Engineer: The target is a DUF2489 domain-containing protein from Rhodothermales.

Target sequence: MDSVTERARRAESVAVAQAVLLGDLDAVRGAWGLSRLRHDWEAEDDPDFLFMSGVASETDGFPLGPERSHWHPSALARNDAELAEVIAWWDASVREACRRIVDRYGPTVLGPVAR

Starting nanobody: QVQLQESGGGLVQAGDSLRLSCTTSGSTFSDYVMGWFRQAPGEEREFGASIYSPDLIKYADSVKGRFTISRDNAKNTVYLQMNSLKAEDTAVYYCAAKPFGSRSPGRNYAYWGQGTQVTVSS

A model of the two together, with the target as the first chain:
Amino acid sequence: MDSVTERARRAESVAVAQAVLLGDLDAVRGAWGLSRLRHDWEAEDDPDFLFMSGVASETDGFPLGPERSHWHPSALARNDAELAEVIAWWDASVREACRRIVDRYGPTVLGPVAR
Amino acid sequence: QVQLQESGGGLVQAGDSLRLSCTTSGSTFSDYVMGWFRQAPGEEREFGASIYSPDLIKYADSVKGRFTISRDNAKNTVYLQMNSLKAEDTAVYYCAAKPFGSRSPGRNYAYWGQGTQVTVSS
């Protein structure tokens, strides 16, 4: 994969992980995003991205996208209640992996202070 | 169908270690999340640990740091290494399996072993 794609994947991955850590993105949606971003760069076999793929595959059945409009409101409410429980189940583990991802792939913009 | 057989239970002293094994029948063992649950007398069965792969492991807070789950797909076997055992770890331990990708991690365990007794005396 060319270096432009690799830099984009790196930047996007760090952004998603940071969003999870800030509480702007829940653990399940974060895992889905990082799972898709794993491919075609050095993260392909990264244990933390593989963990995200596992969480994503375990939660695959939840309606998170436009397909939600085809669900009866009461069925959707039951699914969303279950989803909240599943998010809570994975939250700590996903956040730990997100911290490691940010540390590993984030820019080293704060090199030695004026040294 | 998946059949599960636990082994390795017994009577030990507080502070001891014990290793449980669970052997499954079937060529699709790698398609399952394997779990260990336990049930003390008069209590509800509780989650202990689960594993799909070395990269997808979960522990209950009560055993984290003392118990280690692992699996050997070539032998169709899941293990639970239990260290620093306490009297409150006394329970029947159950091996369980659920299909990987069945969205709720604490539910949908379809297959259960008969259980193995672990007794920790002080």
């Amino acid at each position: 994969m060319d270096s432009v794609t690799e830099r984009a994947r790196r930047a996007e991955s760090v952004a998603v992980a940071q969003a999870v850590l800030l509480g702007d993105l829940d653990a399940v949606r974060g895992a889905w995003g990082l799972s898709r971003l794993r491919h075609d760069w050095e993260a392909e076999d990264d244990p933390d991205f593989l963990f995200m793929s596992g969480v994503a595959s375990e939660t695959d059945g939840f309606p998170l996208g436009p397909e939600r409009s085809h669900w009866h409101p009461s069925a959707l409410a039951r699914n969303d209640a279950e989803l909240a429980e599943v998010i809570a189940w994975w939250d700590a583990s996903v956040r730990e992996a997100c911290r490691r991802i940010v540390d590993r792939y984030g820019p080293t913009v704060l090199g030695p202070v004026a040294r | 169908q998946v059949q599960l057989q636990e082994s390795g239970g017994g009577l030990v002293q507080a502070g001891d270690s014990l290793r449980l094994s669970c052997t499954t029948s079937g060529s699709t063992f790698s398609d399952y999340v394997m779990g260990w649950f336990r049930q003390a007398p008069g209590e509800e069965r509780e989650f202990g640990a689960s594993i799909y792969s070395p990269d997808l492991i979960k522990y209950a807070d009560s055993v984290k740091g003392r118990f280690t789950i692992s699996r050997d797909n070539a032998k169709n076997t899941v293990y639970l290494q239990m260290n620093s055992l306490k009297a409150e770890d006394t329970a029947v331990y159950y091996c369980a399996a659920k299909p990987f990708g069945s969205r709720s991690p604490g539910r949908n365990y379809a297959y259960w072993g008969q259980g193995t007794q672990v007794t920790v005396s002080s």

Analyst: All structures and outcomes here are computed predictions, not measurements, and real binding may differ.

Engineer: With K58H and P99I, would the binder hold the target more firmly?

Analyst: No, far less firmly, by prediction, so the start remains the reference. Binder K58, in CDR2, lies against target W89 and hydrogen-bonds to its backbone, while P99, in CDR3, only grazes target E58. The variant has no reliable pose. Histidine may be too short for that bond, but either edit could be responsible.

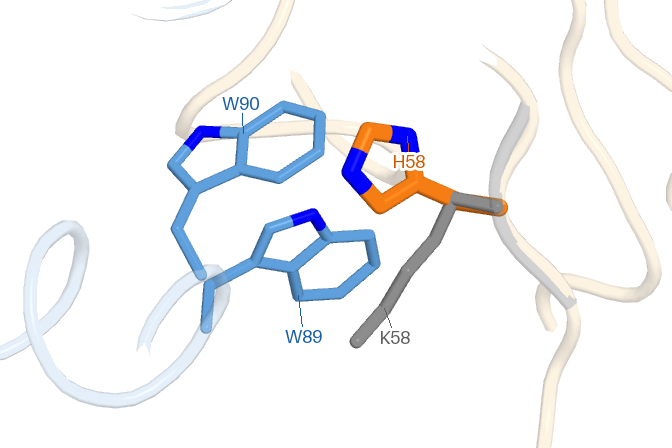
K58H near target W89 and W90, overlaid on the reference pose, with the old side chain gray, the new one orange and target residues blue. These views use one predicted model apiece and draw its polar contacts as dashes; the description keeps to bonds found in a majority of the models.

Engineer: Is F100L with G101I a gain or a loss for binding?

Analyst: A large predicted loss. In CDR3, F100 rests on target S57 and E58, and G101's backbone hydrogen-bonds to E58. The variant cannot be placed confidently, so lost aromatic packing and a stiffer loop are only possible explanations.

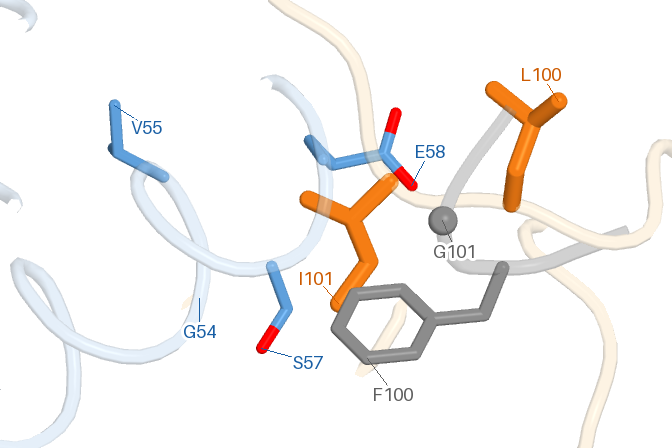
F100L and G101I overlaid on the reference pose, near target S57 and E58.

Engineer: If we introduce V33I and R103L, should we expect improvement?

Analyst: No, expect a steep decline. V33, in CDR1, just brushes target E58. R103, in CDR3, hydrogen-bonds to target E58, G61 and N79, lies against F62 and forms a salt bridge with E82. Leucine cannot make polar side-chain contacts, which may explain why no dependable pose emerges.

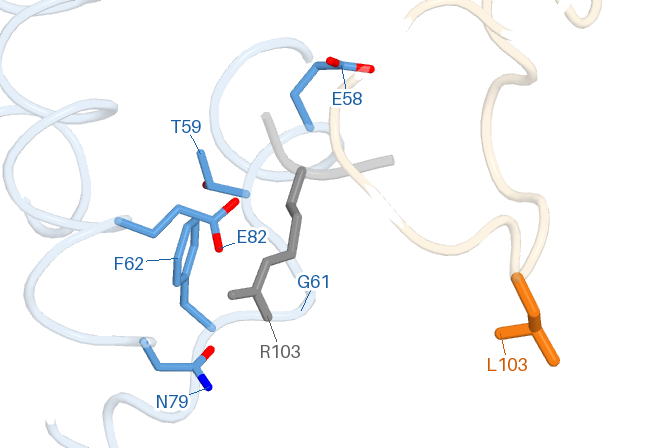
R103L overlaid on the reference pose, near target G61, F62, N79 and E82.

Engineer: Would D55T and G101R give a firmer hold?

Analyst: Yes, a firmer one is predicted, and this becomes the reference. In CDR2, T55 touches target L50 as aspartate did. Binder R101 keeps the backbone bond to target E58, adds packing there and forms a salt bridge with D60. Adding positive charge and removing negative charge could both suit this acidic surface.

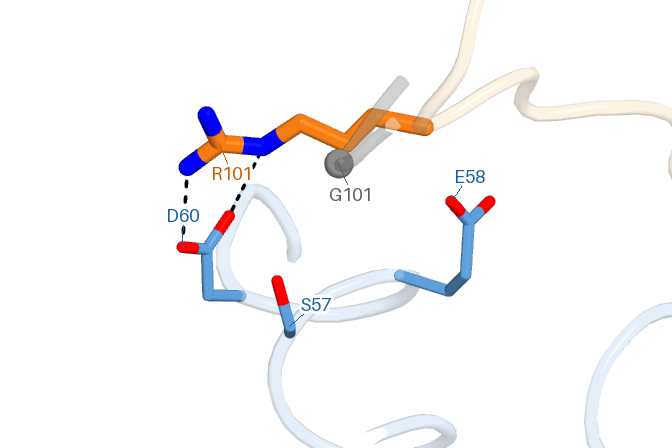
G101R with target S57, E58 and D60.

Engineer: Do F100V and R103G amount to a gain or a loss?

Analyst: Seemingly a heavy loss, with no trustworthy pose. Valine offers target E58 less surface than F100 does, and glycine removes the side chain that reaches target F62, N79 and E82. Either could be costly.

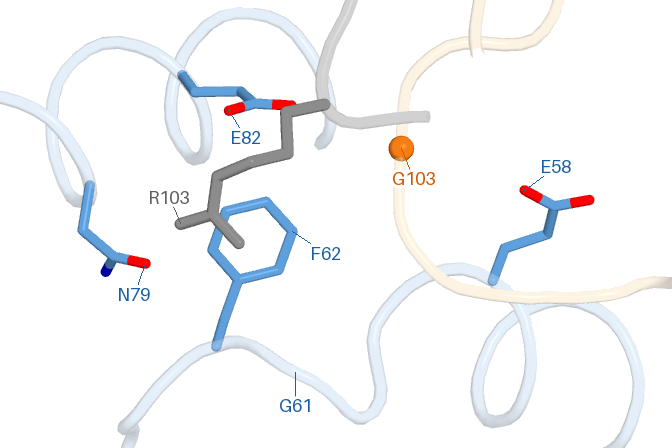
R103G with target F62, N79 and E82.

Engineer: Should we expect L56V and R101I to improve the binder?

Analyst: No, expect a sharp decline. L56, in CDR2, nestles against target F51, G54 and W90, a patch that shorter valine may fill poorly. Isoleucine also cannot replace R101's salt bridge to target D60. These are inferences, since the variant's placement is uncertain.

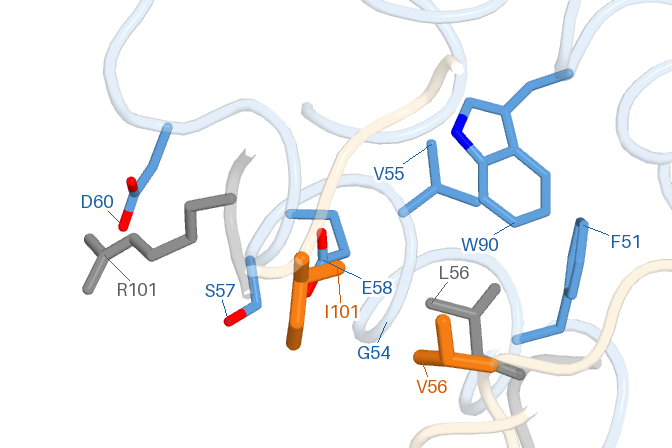
L56V and R101I overlaid on the reference pose, near target F51, E58, D60 and W90.

Engineer: Would the binder grip more firmly with T55D and R107D?

Analyst: No, the modelled grip is far weaker, and the pose is unresolved. T55D restores the starting residue beside target L50. R107D replaces a CDR3 salt bridge to target E85 with a like charge. Repulsion there is a plausible cause, though the edits aren't separated.

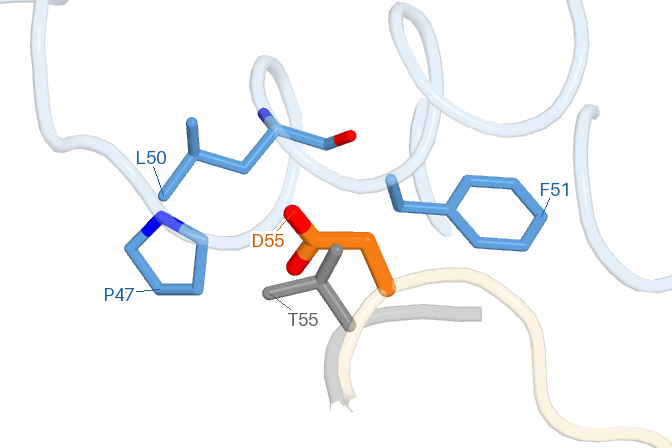
T55D overlaid on the reference pose, near target P47, L50 and F51.

Engineer: Is S102D with P105D a gain or a loss, in your view?

Analyst: A large computed loss, without a convincing pose. In CDR3, S102 skims target E58, while P105 sits on target V86 and W89. Aspartate probably suits that hydrophobic spot badly, and both edits add negative charge near target glutamates.

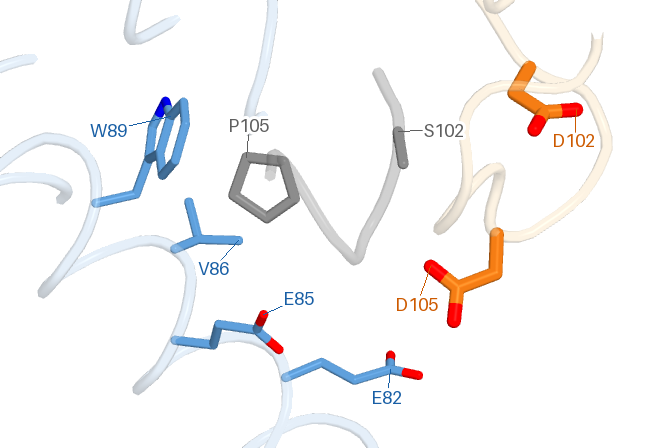
S102D and P105D overlaid on the reference pose, near target E82, E85, V86 and W89.

Engineer: If this round brings S102T and S104Y, should the binder improve?

Analyst: No, expect no meaningful change, so neither edit is kept. Binder T102, like serine, hardly meets target E58. Y104, in CDR3, lies against target E82 and E85, where serine only grazed E85. The extra contact brings no evident benefit in this pairing.

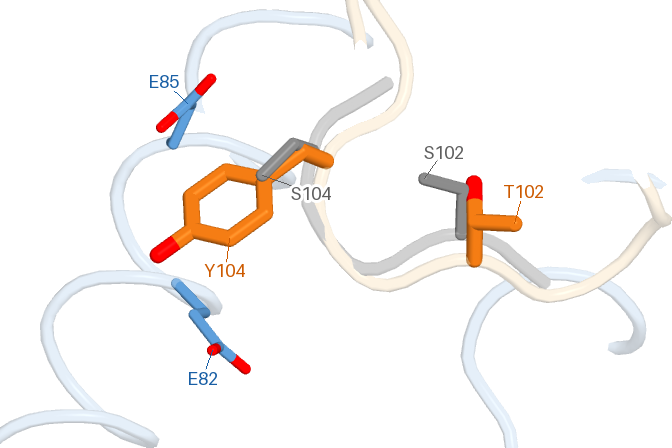
S104Y and S102T with target E82 and E85.

Engineer: Would V33F and G106M make the hold firmer?

Analyst: Yes, firmer in the prediction, and both join the reference. Two marginal contacts fill out: binder F33 reaches target E58 and W90, and M106, in CDR3, rests on target W89. Elsewhere, binder K98 gains a salt bridge to target E58, R101 gains a hydrogen bond to target S57's backbone, and P105 loses its packing against target V86. Either larger side chain may help by filling a gap.

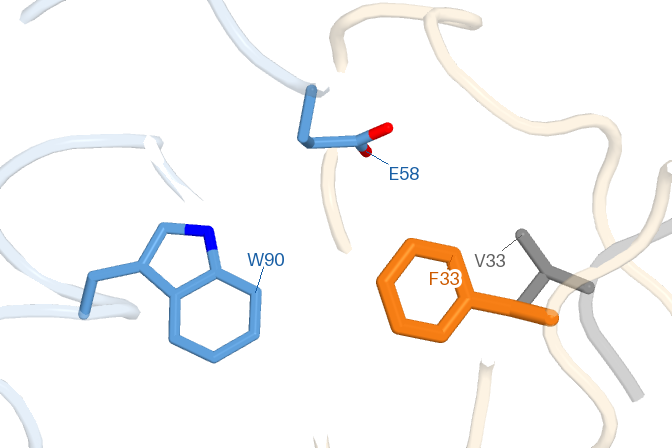
V33F with target E58 and W90.

Engineer: Does binding gain or lose from L56R and S102P?

Analyst: It is predicted to lose heavily, with no reliable pose. Binder L56 now touches target F51, G54, V55 and W90, a nonpolar setting likely to resist arginine's charge. S102 makes little contact, but proline could distort its loop.

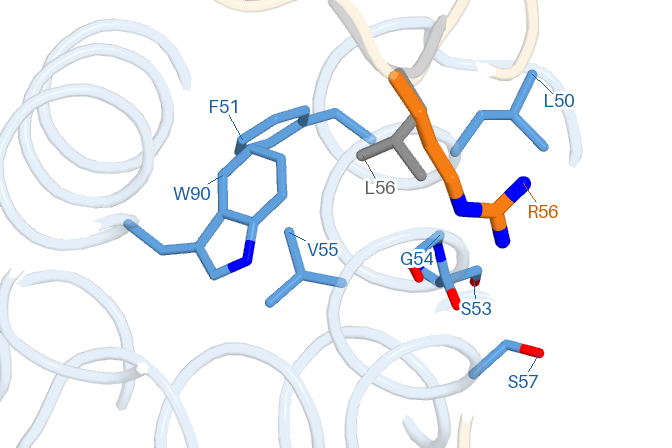
L56R overlaid on the reference pose, near target F51, G54, V55 and W90.

Engineer: If we introduce T55F and K98R, should we expect a better binder?

Analyst: Yes, improvement is expected, and this becomes the reference. Binder F55 still meets target L50, and R98, in CDR3, keeps the salt bridge to target E58. Binder P105 trades contact with target E85 for V86, while framework D61 comes near the like-charged target E96. Phenylalanine may cover the leucine better, but the contacts don't clearly explain the gain.

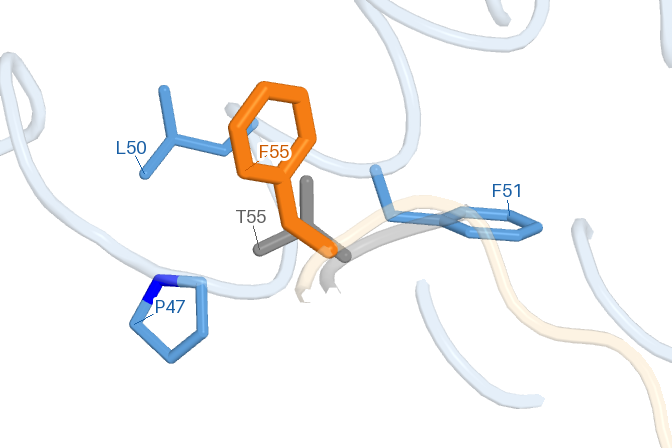
T55F with target P47, L50 and F51.

Engineer: With L56W and Y109E, would it hold on more firmly?

Analyst: No, much less firmly, as modelled, and its placement is uncertain. Tryptophan may be too bulky for L56's place between target F51 and W90. Y109, in CDR3, has no lasting target contact, though glutamate there could alter the loop or add unwelcome charge.

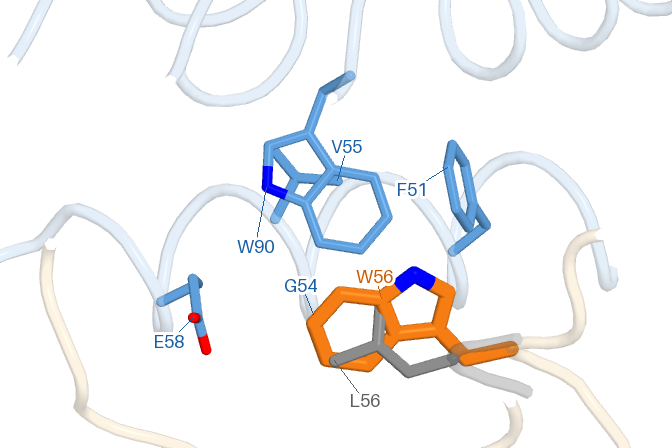
L56W with target F51, G54, V55 and W90.

Engineer: Would you call S104H with M106G a gain or a loss?

Analyst: A predicted gain, and both carry forward. Where serine only brushed target E85, H104 hydrogen-bonds to it and lies against both E82 and E85. Binder G106 gives up most contact with target W89, and R103 regains its bond to target G61's backbone. Tyrosine at 104 packed similarly without a gain, so histidine's hydrogen bond may matter, although restoring glycine could also help.

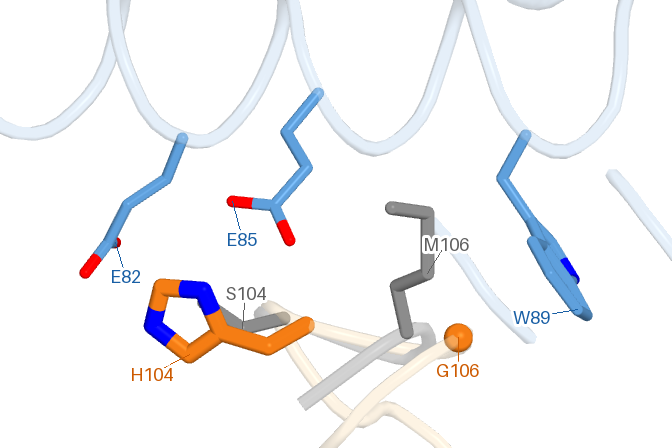
S104H and M106G with target E82, E85 and W89.

Engineer: Should we expect improvement from L56I and R101I?

Analyst: No, expect a large decline, with no dependable pose. Binder R101 hydrogen-bonds to target S57 and E58 and pairs with D60, a network isoleucine cannot fully supply. At 56, isoleucine's different branching may fit the hydrophobic patch less well. Their shares of the loss are unknown.

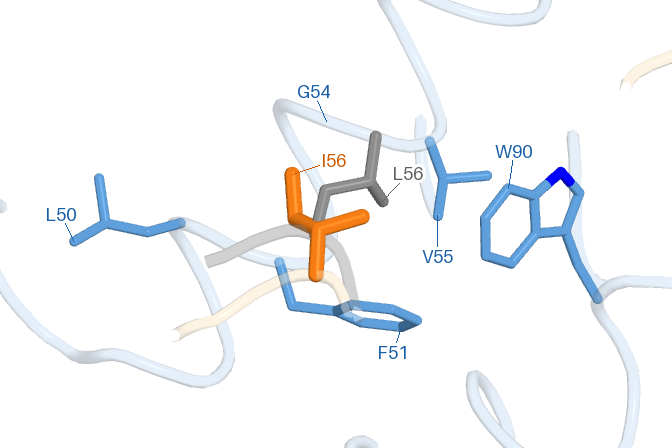
L56I with target F51, G54, V55 and W90.

Engineer: Would F55Y and R101K tighten the hold?

Analyst: No, the predicted hold is about as firm as before, so the reference stays. Binder Y55 covers target P47 and L50 as phenylalanine does. K101 keeps the salt bridge to target D60 and the bonds involving backbone at S57 and E58, though it loses some contact with S57 and D60. Preserving the ring and the charge seems sufficient.

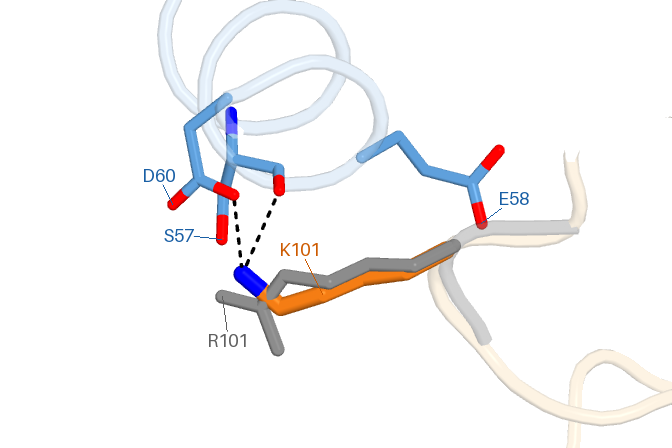
R101K with target S57, E58 and D60.

Engineer: Which design is best overall?

Analyst: The one carrying V33F, D55F, K98R, G101R and S104H relative to the start. It is predicted to bind far better, with a confidently modelled interface.

Its sequence: QVQLQESGGGLVQAGDSLRLSCTTSGSTFSDYFMGWFRQAPGEEREFGASIYSPFLIKYADSVKGRFTISRDNAKNTVYLQMNSLKAEDTAVYYCAARPFRSRHPGRNYAYWGQGTQVTVSS

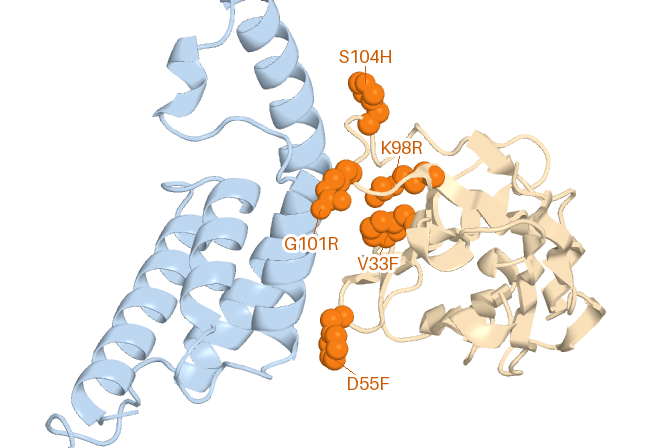
The final complex, with the target pale blue, the binder pale orange and side chains that differ from the start as orange spheres.

Engineer: What does this target want from a binder?

Analyst: The predictions favor a positively charged CDR3 facing the target's acidic residues. Binder R98 pairs with target E58, arginine or lysine at 101 with D60, R103 with E82, and R107 with E85. Binder H104 adds a hydrogen bond to that same E85, and framework K64 pairs with target E96.

They also favor hydrophobic cover for the target's helices. Binder L56 fits against target F51, G54, V55 and W90. Aromatic rings suit binder position 33 beside target W90, 55 beside P47 and L50, and 100 beside S57 and E58. Binder F47, K58 and P105 gather around target W89, with the lysine bonding to its backbone.

They disfavor adding acidic residues to CDR3, removing the charge at 101 or 103, shrinking F100, and replacing L56 with valine, isoleucine, arginine or tryptophan. Each of those losses involves paired edits, so the blame on any single position remains an inference.